# Exploring a minibinder against a PPC domain-containing protein

Our target is a PPC domain-containing protein from Actinomycetes.

Target: MRTTLLTDGPPRQHAVVFDTGDEVVDGLTGWAEQQDLPGSSFTGIGAFSSATVGYYDLDEQEYAEIPVPDQVEVLTLAGDITRDGEGGWQVHTHVVCGRRDGSTVGGHLLRAVTRPTLKVVVTTGASHLQRRHDPASGLALIDPDAS

Starting minibinder: GEERRREALDILAEMRRAAYEAIRNSPKPEKRKRRIREQADIAFDLFERLLRNNDDDEDLPRAIGYLAEWYQRSFLRRARRNPGDPDDRRRYRQ

The predicted pose of the binder on its target:
């Protein structure tokens, strides 16, 4: 994984480039922590050799994990980077992947391995956004009032 | 090779049988069990296709590892989870 500053801003923009074998979710999370990023948003395109996407079942308050065990195109990758209220960073990513036959699979990106590349453009600008546990959904939701 | 592929497909078949037993024994209502079975069928069919069409011996152990991780971390937890049990609730990213 390699990074470069595109625009010093405001807003500040970075290119984060993943290489073959890099894991996307841990890579973005570790980079966000290293940079002490404020609230950020991102988009990207590329390809995965494998991924796992999730569908959150509100009634069960749990993810159904959907395996993507073979090569896909990353048609859409988008998300945000927030603080979790416990001193950590959360990377929240949604994705649409294109399969070899042109069908798609998508959801909440839980993990993905890059092959041959993924480019992510990260835009930072606001102060931090914080997530807070919501008992009704069982999710950590963005809480603008918690900053 | 062909021997490793056969072993991988045997592992898949064993996990598939175990998954159906876990669904049968699940505390969830029948509507939820049907949903879980449908999703499990999709996943196991994908893994079977991957294993049958894979010509690279290095990929077979990775695919089996991926299958085992999905089965243990996602499928079994979901099939056995009781939503009324506070210890089964976990925070998830949105």
């Amino acid at each position: 994984m390699r990074t470069t500053l595109l625009t010093d801003g405001p807003p500040r923009q970075h290119a984060v480039v993943f290489d073959t074998g890099d894991e996307v979710v841990d890579g973005l999370t570790g980079w966000a922590e290293q940079q002490d990023l404020p609230g950020s948003s991102f988009t990207g395109i590329g390809a995965f050799s494998s991924a796992t996407v999730g569908y959150y079942d509100l009634d069960e308050q749990e993810y159904a994990e959907i395996p993507v065990p073979d090569q896909v195109e990353v048609l859409t990758l988008a998300g945000d980077i927030t603080r979790d209220g416990e001193g950590g960073w959360q990377v929240h990513t949604h994705v649409v992947c294109g399969r070899r036959d042109g069908s798609t699979v998508g959801g909440h990106l839980l993990r993905a391995v890059t092959r041959p590349t993924l480019k992510v453009v990260v835009t930072t600008g606001a102060s931090h956004l914080q997530r807070r546990h919501d008992p009704a959904s069982g999710l950590a939701l963005i809480d603008p009032d918690a900053s | 090779g062909e021997e490793r592929r056969r072993e991988a497909l045997d592992i898949l078949a064993e996990m598939r049988r175990a998954a159906y037993e876990a669904i049968r024994n699940s505390p969830k209502p029948e509507k939820r069990k049907r949903r879980i079975r449908e999703q499990a069928d999709i996943a196991f069919d994908l893994f079977e296709r991957l294993l049958r069409n894979n010509d690279d011996d290095e990929d077979l152990p990775r695919a089996i590892g991926y299958l085992a991780e999905w089965y243990q971390r996602s499928f079994l937890r979901r099939a056995r989870r009781n939503p009324g049990d506070p210890d089964d609730r976990r925070r998830y990213r949105q």

Every structure and binding outcome here is a prediction from modeling, not a measurement.

## 1. p.Arg78Glu

We compare each binder mutant with the parent sequence, our best so far. Initially the parent has no reliable placement on the target, so Arg78, in helix 3, has no known partners. Carrying p.Arg78Glu, the predicted complex appears less stable. It too is poorly defined, and we keep the parent.

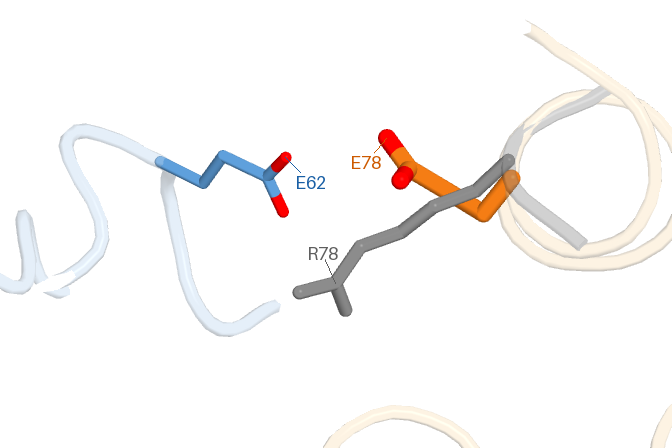
Here is p.Arg78Glu near target Glu62, with the old binder overlaid on the new pose, the old side chain gray, the new orange and target residues blue. Throughout, dashed lines are the polar contacts of just the one model drawn; a bond that most other predictions lack is treated as absent in the text.

## 2. p.Arg6Gln and p.Leu46Phe

Next come helix 1's Arg6 and helix 2's Leu46, neither with assignable contacts. The prediction for this pair: probably a worse binder. Placement remains uncertain, so we cannot say why.

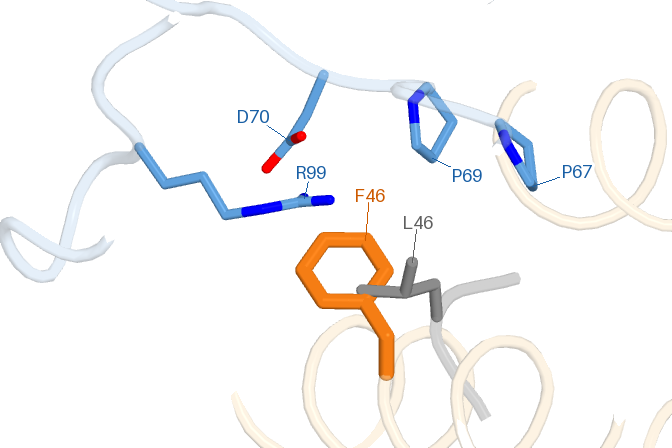
We see p.Leu46Phe with target Pro67, Pro69, Asp70 and Arg99.

## 3. p.Lys28Asn and p.Ala43Leu

Loop residue Lys28 and helix 2's Ala43 also lack established partners. Compared with the parent sequence, this mutant shows a predicted loss of affinity. Again, no trustworthy interface emerges.

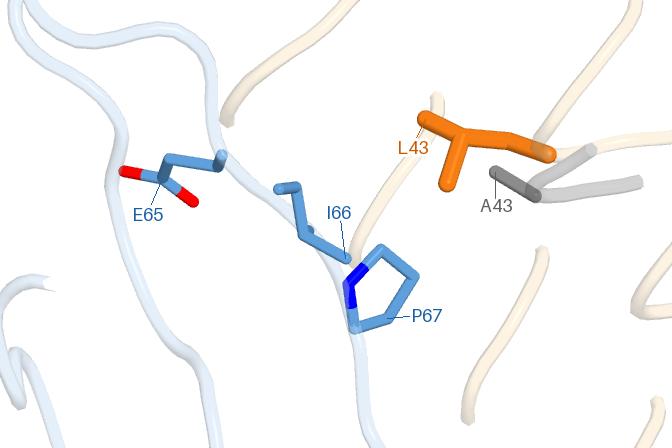
We see p.Ala43Leu with target Glu65, Ile66 and Pro67.

## 4. p.Lys28Leu

Now we change Lys28 alone. Carrying leucine, the modeled complex appears less stable, and its arrangement stays unresolved. Both substitutions here remove a positive charge, which might matter against an acidic surface. We still hold the starting sequence.

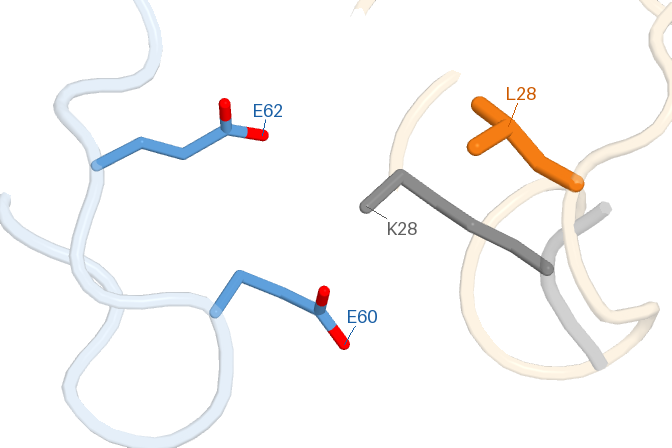
We see p.Lys28Leu with target Glu60 and Glu62.

## 5. p.Leu46Phe and p.Leu50Phe

These leucines, neither with known contacts, sit one turn apart on helix 2. Our forecast for two phenylalanines: probably a far better binder.

A defined interface appears. Phe46 rests against target Ile66, Arg99 and Val105, while Phe50 meets target Pro69 and Asp70. The broad rings plausibly cover this partly nonpolar patch better than leucines. Phe46 did not suffice alongside p.Arg6Gln, but Phe50 is untested alone, so the pair shares the credit. This becomes the parent sequence.

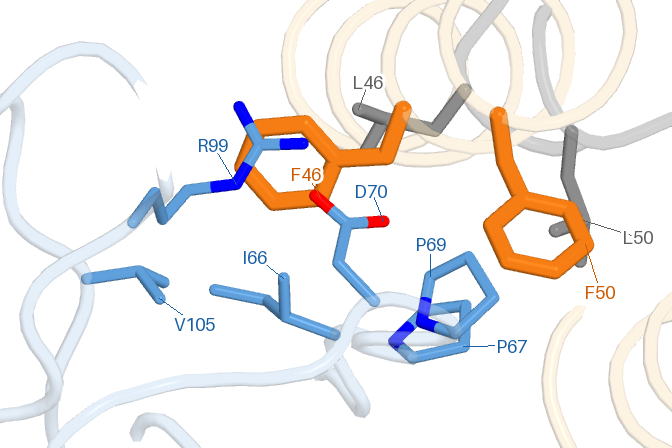
We see p.Leu46Phe and p.Leu50Phe with target Ile66, Pro67, Pro69, Asp70, Arg99 and Val105.

## 6. p.Arg90Lys and p.Tyr92Trp

In helix 4, Arg90 has no lasting partner, and Tyr92 leans on target Tyr63. Against the parent sequence, predicted affinity is essentially unchanged. Neither new residue holds a contact, though binder Arg32 gains a salt bridge to target Asp59, perhaps compensating. The parent stays.

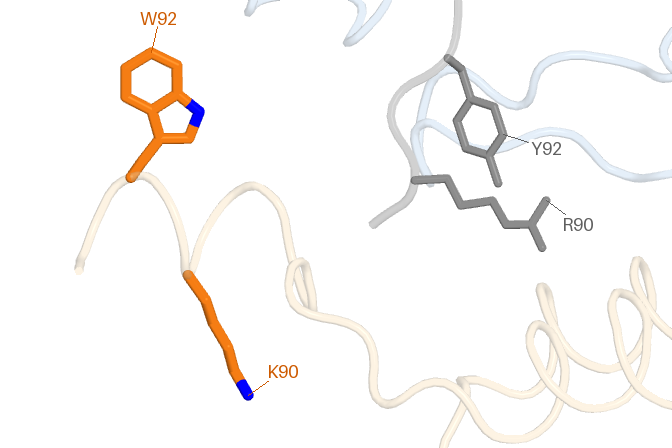
We see p.Tyr92Trp and p.Arg90Lys, the old binder overlaid on the new pose, with no target residue near enough to draw.

## 7. p.Ser74Asp and p.Arg90Gln

Helix 3's Ser74 lies against target Glu65, while Arg90 is unengaged. Carrying both substitutions, the predicted complex appears far less stable. The binder no longer settles into a credible position. Aspartate beside glutamate suggests repulsion, though we cannot separate the two changes.

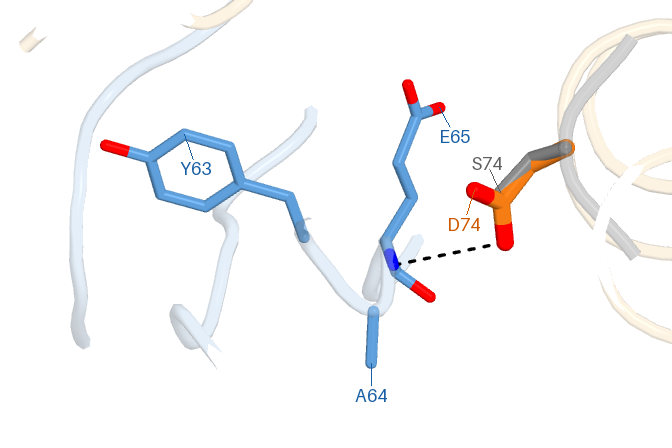
We see p.Ser74Asp with target Tyr63, Ala64 and Glu65.

## 8. p.Trp70Tyr and p.Ser74Asn

Trp70, in helix 3, hydrogen-bonds to the backbone of target Glu65 and covers that residue and Pro67. Ser74 also touches Glu65. The prediction here: probably a far worse binder. The docking becomes uncertain. Tyrosine may not reproduce the indole's bonding geometry, or asparagine may crowd its site.

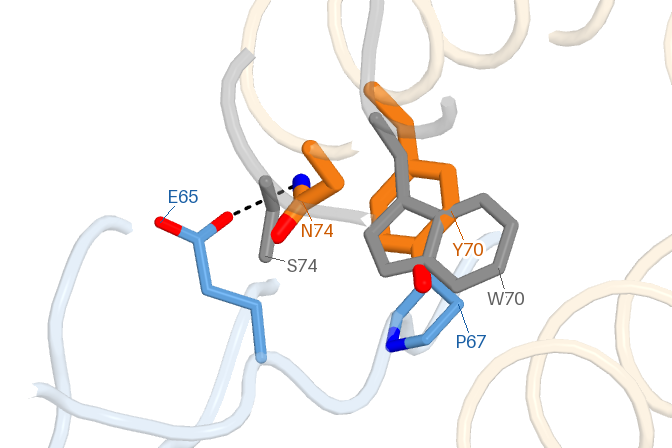
We see p.Trp70Tyr and p.Ser74Asn with target Glu65 and Pro67.

## 9. p.Ser74Pro

Here we change only Ser74, the neighbor of target Glu65. Relative to the parent sequence, the mutant shows a large predicted loss of affinity, with no dependable interface. Proline lacks a backbone amide hydrogen and probably distorts helix 3. We set all these serine mutants aside.

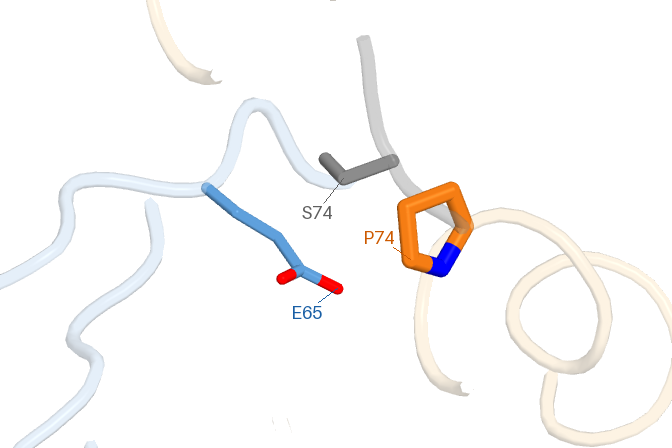
We see p.Ser74Pro with target Glu65.

## 10. p.Tyr66Leu

Helix 3's Tyr66 hydrogen-bonds to target Thr52 and the Ala51 backbone, and contacts target Pro67 and Pro69. Carrying leucine, the modeled complex appears far more stable.

Notice that the hydrogen bonds are gone, and Leu66 simply nestles against target Pro67. Contacts alone don't explain the gain. Perhaps a smaller aliphatic side chain lets the helix seat better. We adopt this as the parent sequence.

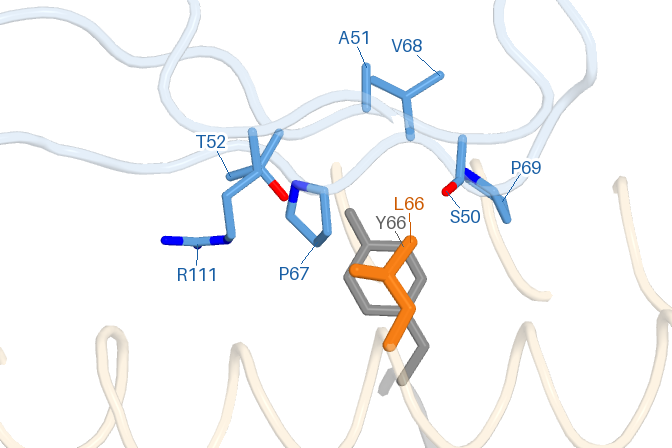
We see p.Tyr66Leu with target Ser50, Ala51, Thr52, Pro67, Val68, Pro69 and Arg111.

## 11. p.Arg62Asp

Arg62, in helix 3, sits near another positive charge, target Arg115. Our forecast for aspartate: probably a neutral change. Asp62 finds no lasting partner, and binder Arg49 loses a contact with target Asp101. The apparent repulsion may cost little, and we keep the parent.

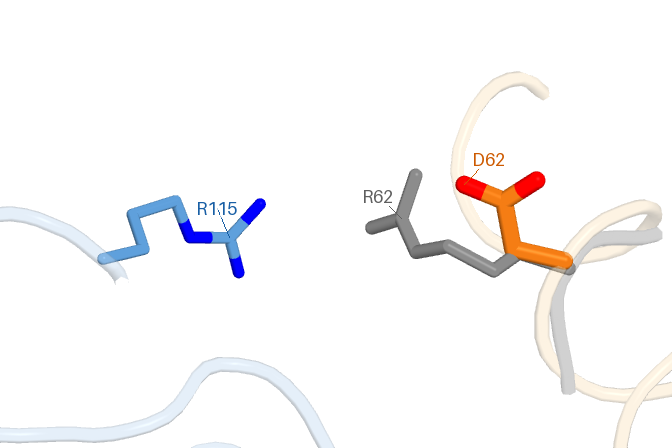
We see p.Arg62Asp with target Arg115.

## 12. p.Arg49Phe and p.Ser74Asp

Helix 2's Arg49 forms a salt bridge with target Asp101, close to target Arg99. Ser74 still touches target Glu65. Compared with the parent sequence, this mutant loses predicted affinity.

Phe49 lies against target Arg100 and Asp101. Asp74 hydrogen-bonds to the target's Glu65 backbone but brings like charges together. Binder Arg77 replaces Arg78 in pairing with target Glu62. The electrostatic costs may outweigh the new contacts, so the parent stands.

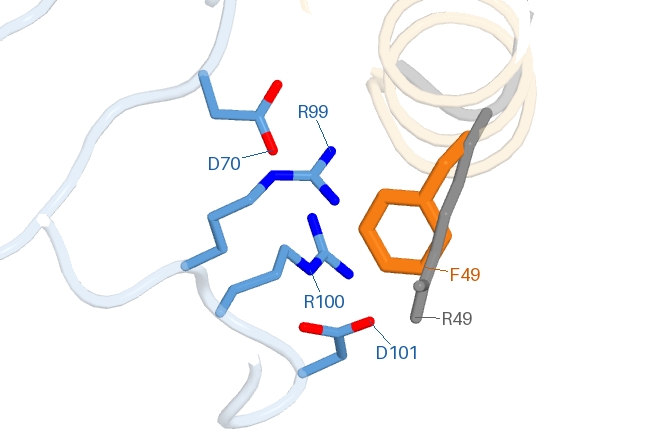
We see p.Arg49Phe with target Asp70, Arg99, Arg100 and Asp101.

## 13. p.Gln39Thr and p.Gly65Ala

Helix 2's Gln39 only grazes target Ala64, and helix 3's Gly65 has no regular partner. Carrying both substitutions, the predicted complex appears more stable.

Thr39 now sits against target Ala64, while Ala65 stays unengaged. Binder Arg35 gains a salt bridge to target Asp59, and binder Ile42 reaches target Ile66. Compact threonine may allow a closer approach, and alanine may steady its helix. Both enter the parent sequence.

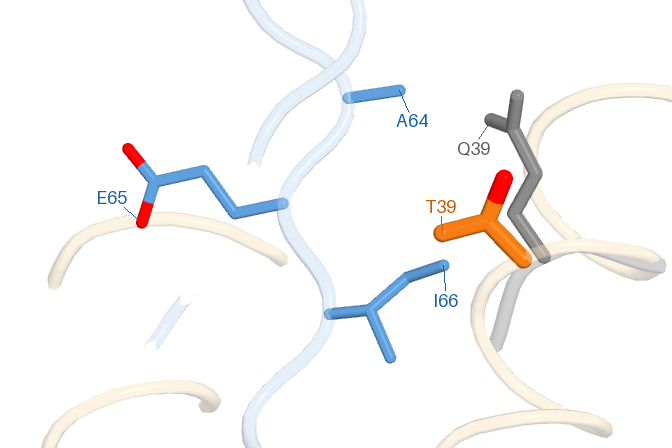
We see p.Gln39Thr with target Ala64, Glu65 and Ile66.

## 14. p.Asn53Trp and p.Ser74Arg

Asn53, in helix 2, holds no persistent contact, while Ser74 meets target Glu65. The prediction for this pair: probably a far worse binder.

Trp53 engages target Arg99, Arg100 and Asp101, but Arg74 finds no partner and the binder shifts. Its Lys28 loses salt bridges to target Glu60 and Glu62, and its Ile42 leaves target Ile66. Either bulky newcomer could be displacing it. We retain the parent.

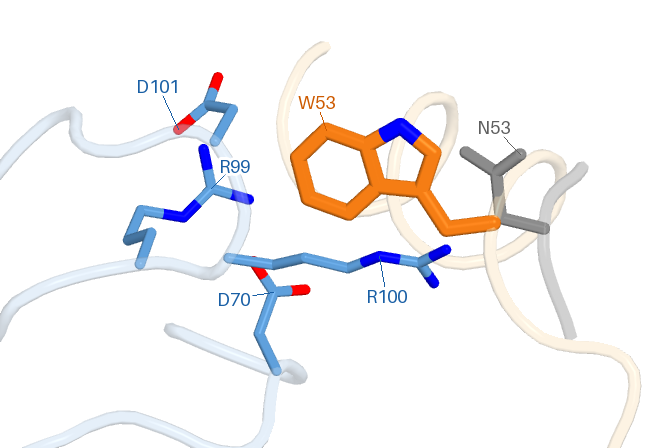
We see p.Asn53Trp with target Asp70, Arg99, Arg100 and Asp101.

## 15. p.Phe47Tyr and p.Ser74Arg

Helix 2's Phe47 covers target Pro67 and Pro69, and Ser74 adjoins target Glu65. Against the parent sequence, predicted affinity falls steeply, and no reliable arrangement survives. Burying a hydroxyl could be costly, but arginine at 74 is again a suspect. We take neither.

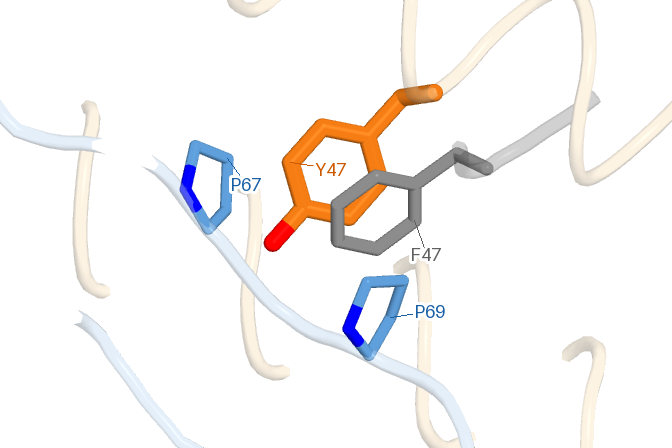
We see p.Phe47Tyr with target Pro67 and Pro69.

## 16. p.Leu66Met and p.Arg91Asp

In the current parent, Leu66 touches target Pro67 and Pro69, and helix 4's Arg91 hydrogen-bonds to the target's Gln61 backbone. Carrying both substitutions, the modeled complex appears about as stable.

Met66 extends to target Ser50 and Val68 as well, while Asp91 hydrogen-bonds to target His133 instead. Another aliphatic side chain seems acceptable at 66, although opposing effects could cancel. The parent stays.

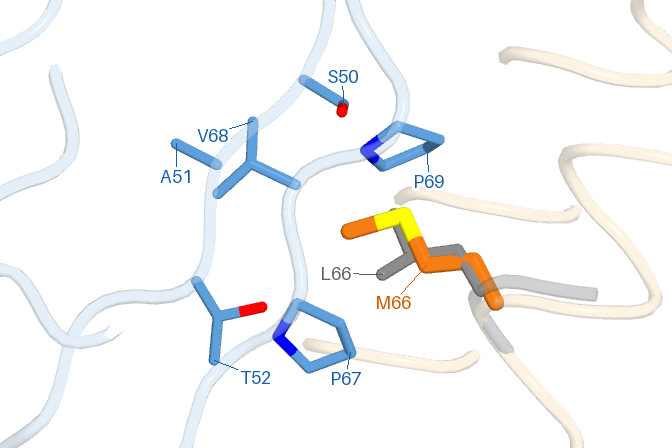
We see p.Leu66Met with target Ser50, Ala51, Thr52, Pro67, Val68 and Pro69.

## 17. p.Phe46Leu

Phe46 now contacts target Ile66, Val68, Arg99 and Val105. Our forecast for restoring leucine: probably a worse binder. Leu46 keeps only target Arg99. This isolated change suggests that the ring is needed to reach the hydrophobic residues, so we keep it.

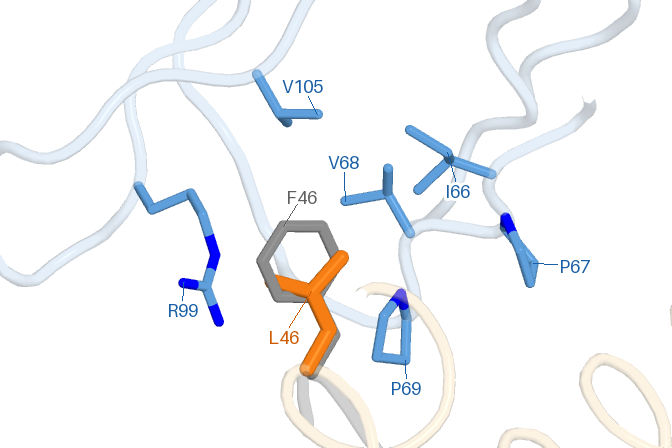
We see p.Phe46Leu with target Ile66, Pro67, Val68, Pro69, Arg99 and Val105.

## What this target wants

Our best design is mutant 13, predicted to bind far better than the start. It carries p.Gln39Thr, p.Leu46Phe, p.Leu50Phe, p.Gly65Ala and p.Tyr66Leu.

Final sequence: GEERRREALDILAEMRRAAYEAIRNSPKPEKRKRRIRETADIAFDFFERFLRNNDDDEDLPRAIALLAEWYQRSFLRRARRNPGDPDDRRRYRQ

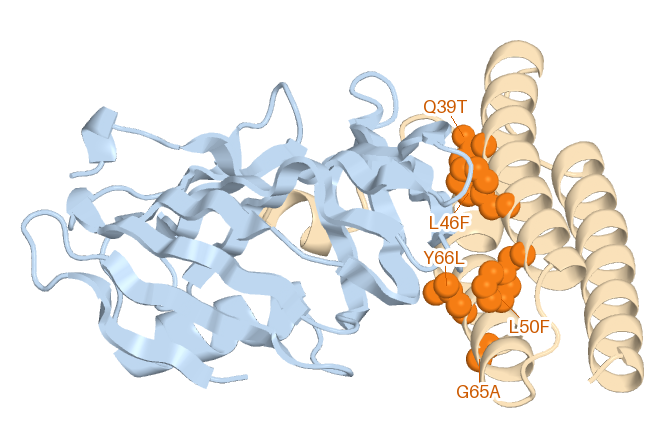
We see the whole final complex, target pale blue and binder pale orange, with side chains that differ from the start as orange spheres.

The predictions favor nonpolar coverage of the target's stretch from Ile66 to Pro69. On the binder, that means phenylalanines at 46, 47 and 50, supported by Ile42, Ala43 and an aliphatic residue at 66 rather than tyrosine. Beside them, compact Thr39 meets target Ala64, and Trp70 and small Ser74 meet target Glu65.

The favored design also complements the target's charges. Binder Lys28, Arg32, Arg35, Arg78 and Arg81 pair with the acidic patch of target Asp57, Asp59, Glu60 and Glu62, while binder Glu69 pairs with target Arg111. Binder positions 62 and 90 to 92 look more forgiving.

The models argue against shrinking binder Phe46 and against replacing binder Ser74. Every mutant at 74 fares worse, though only proline is tested alone. And extra contacts offer no predicted advantage when they come with repulsion or a displaced binder.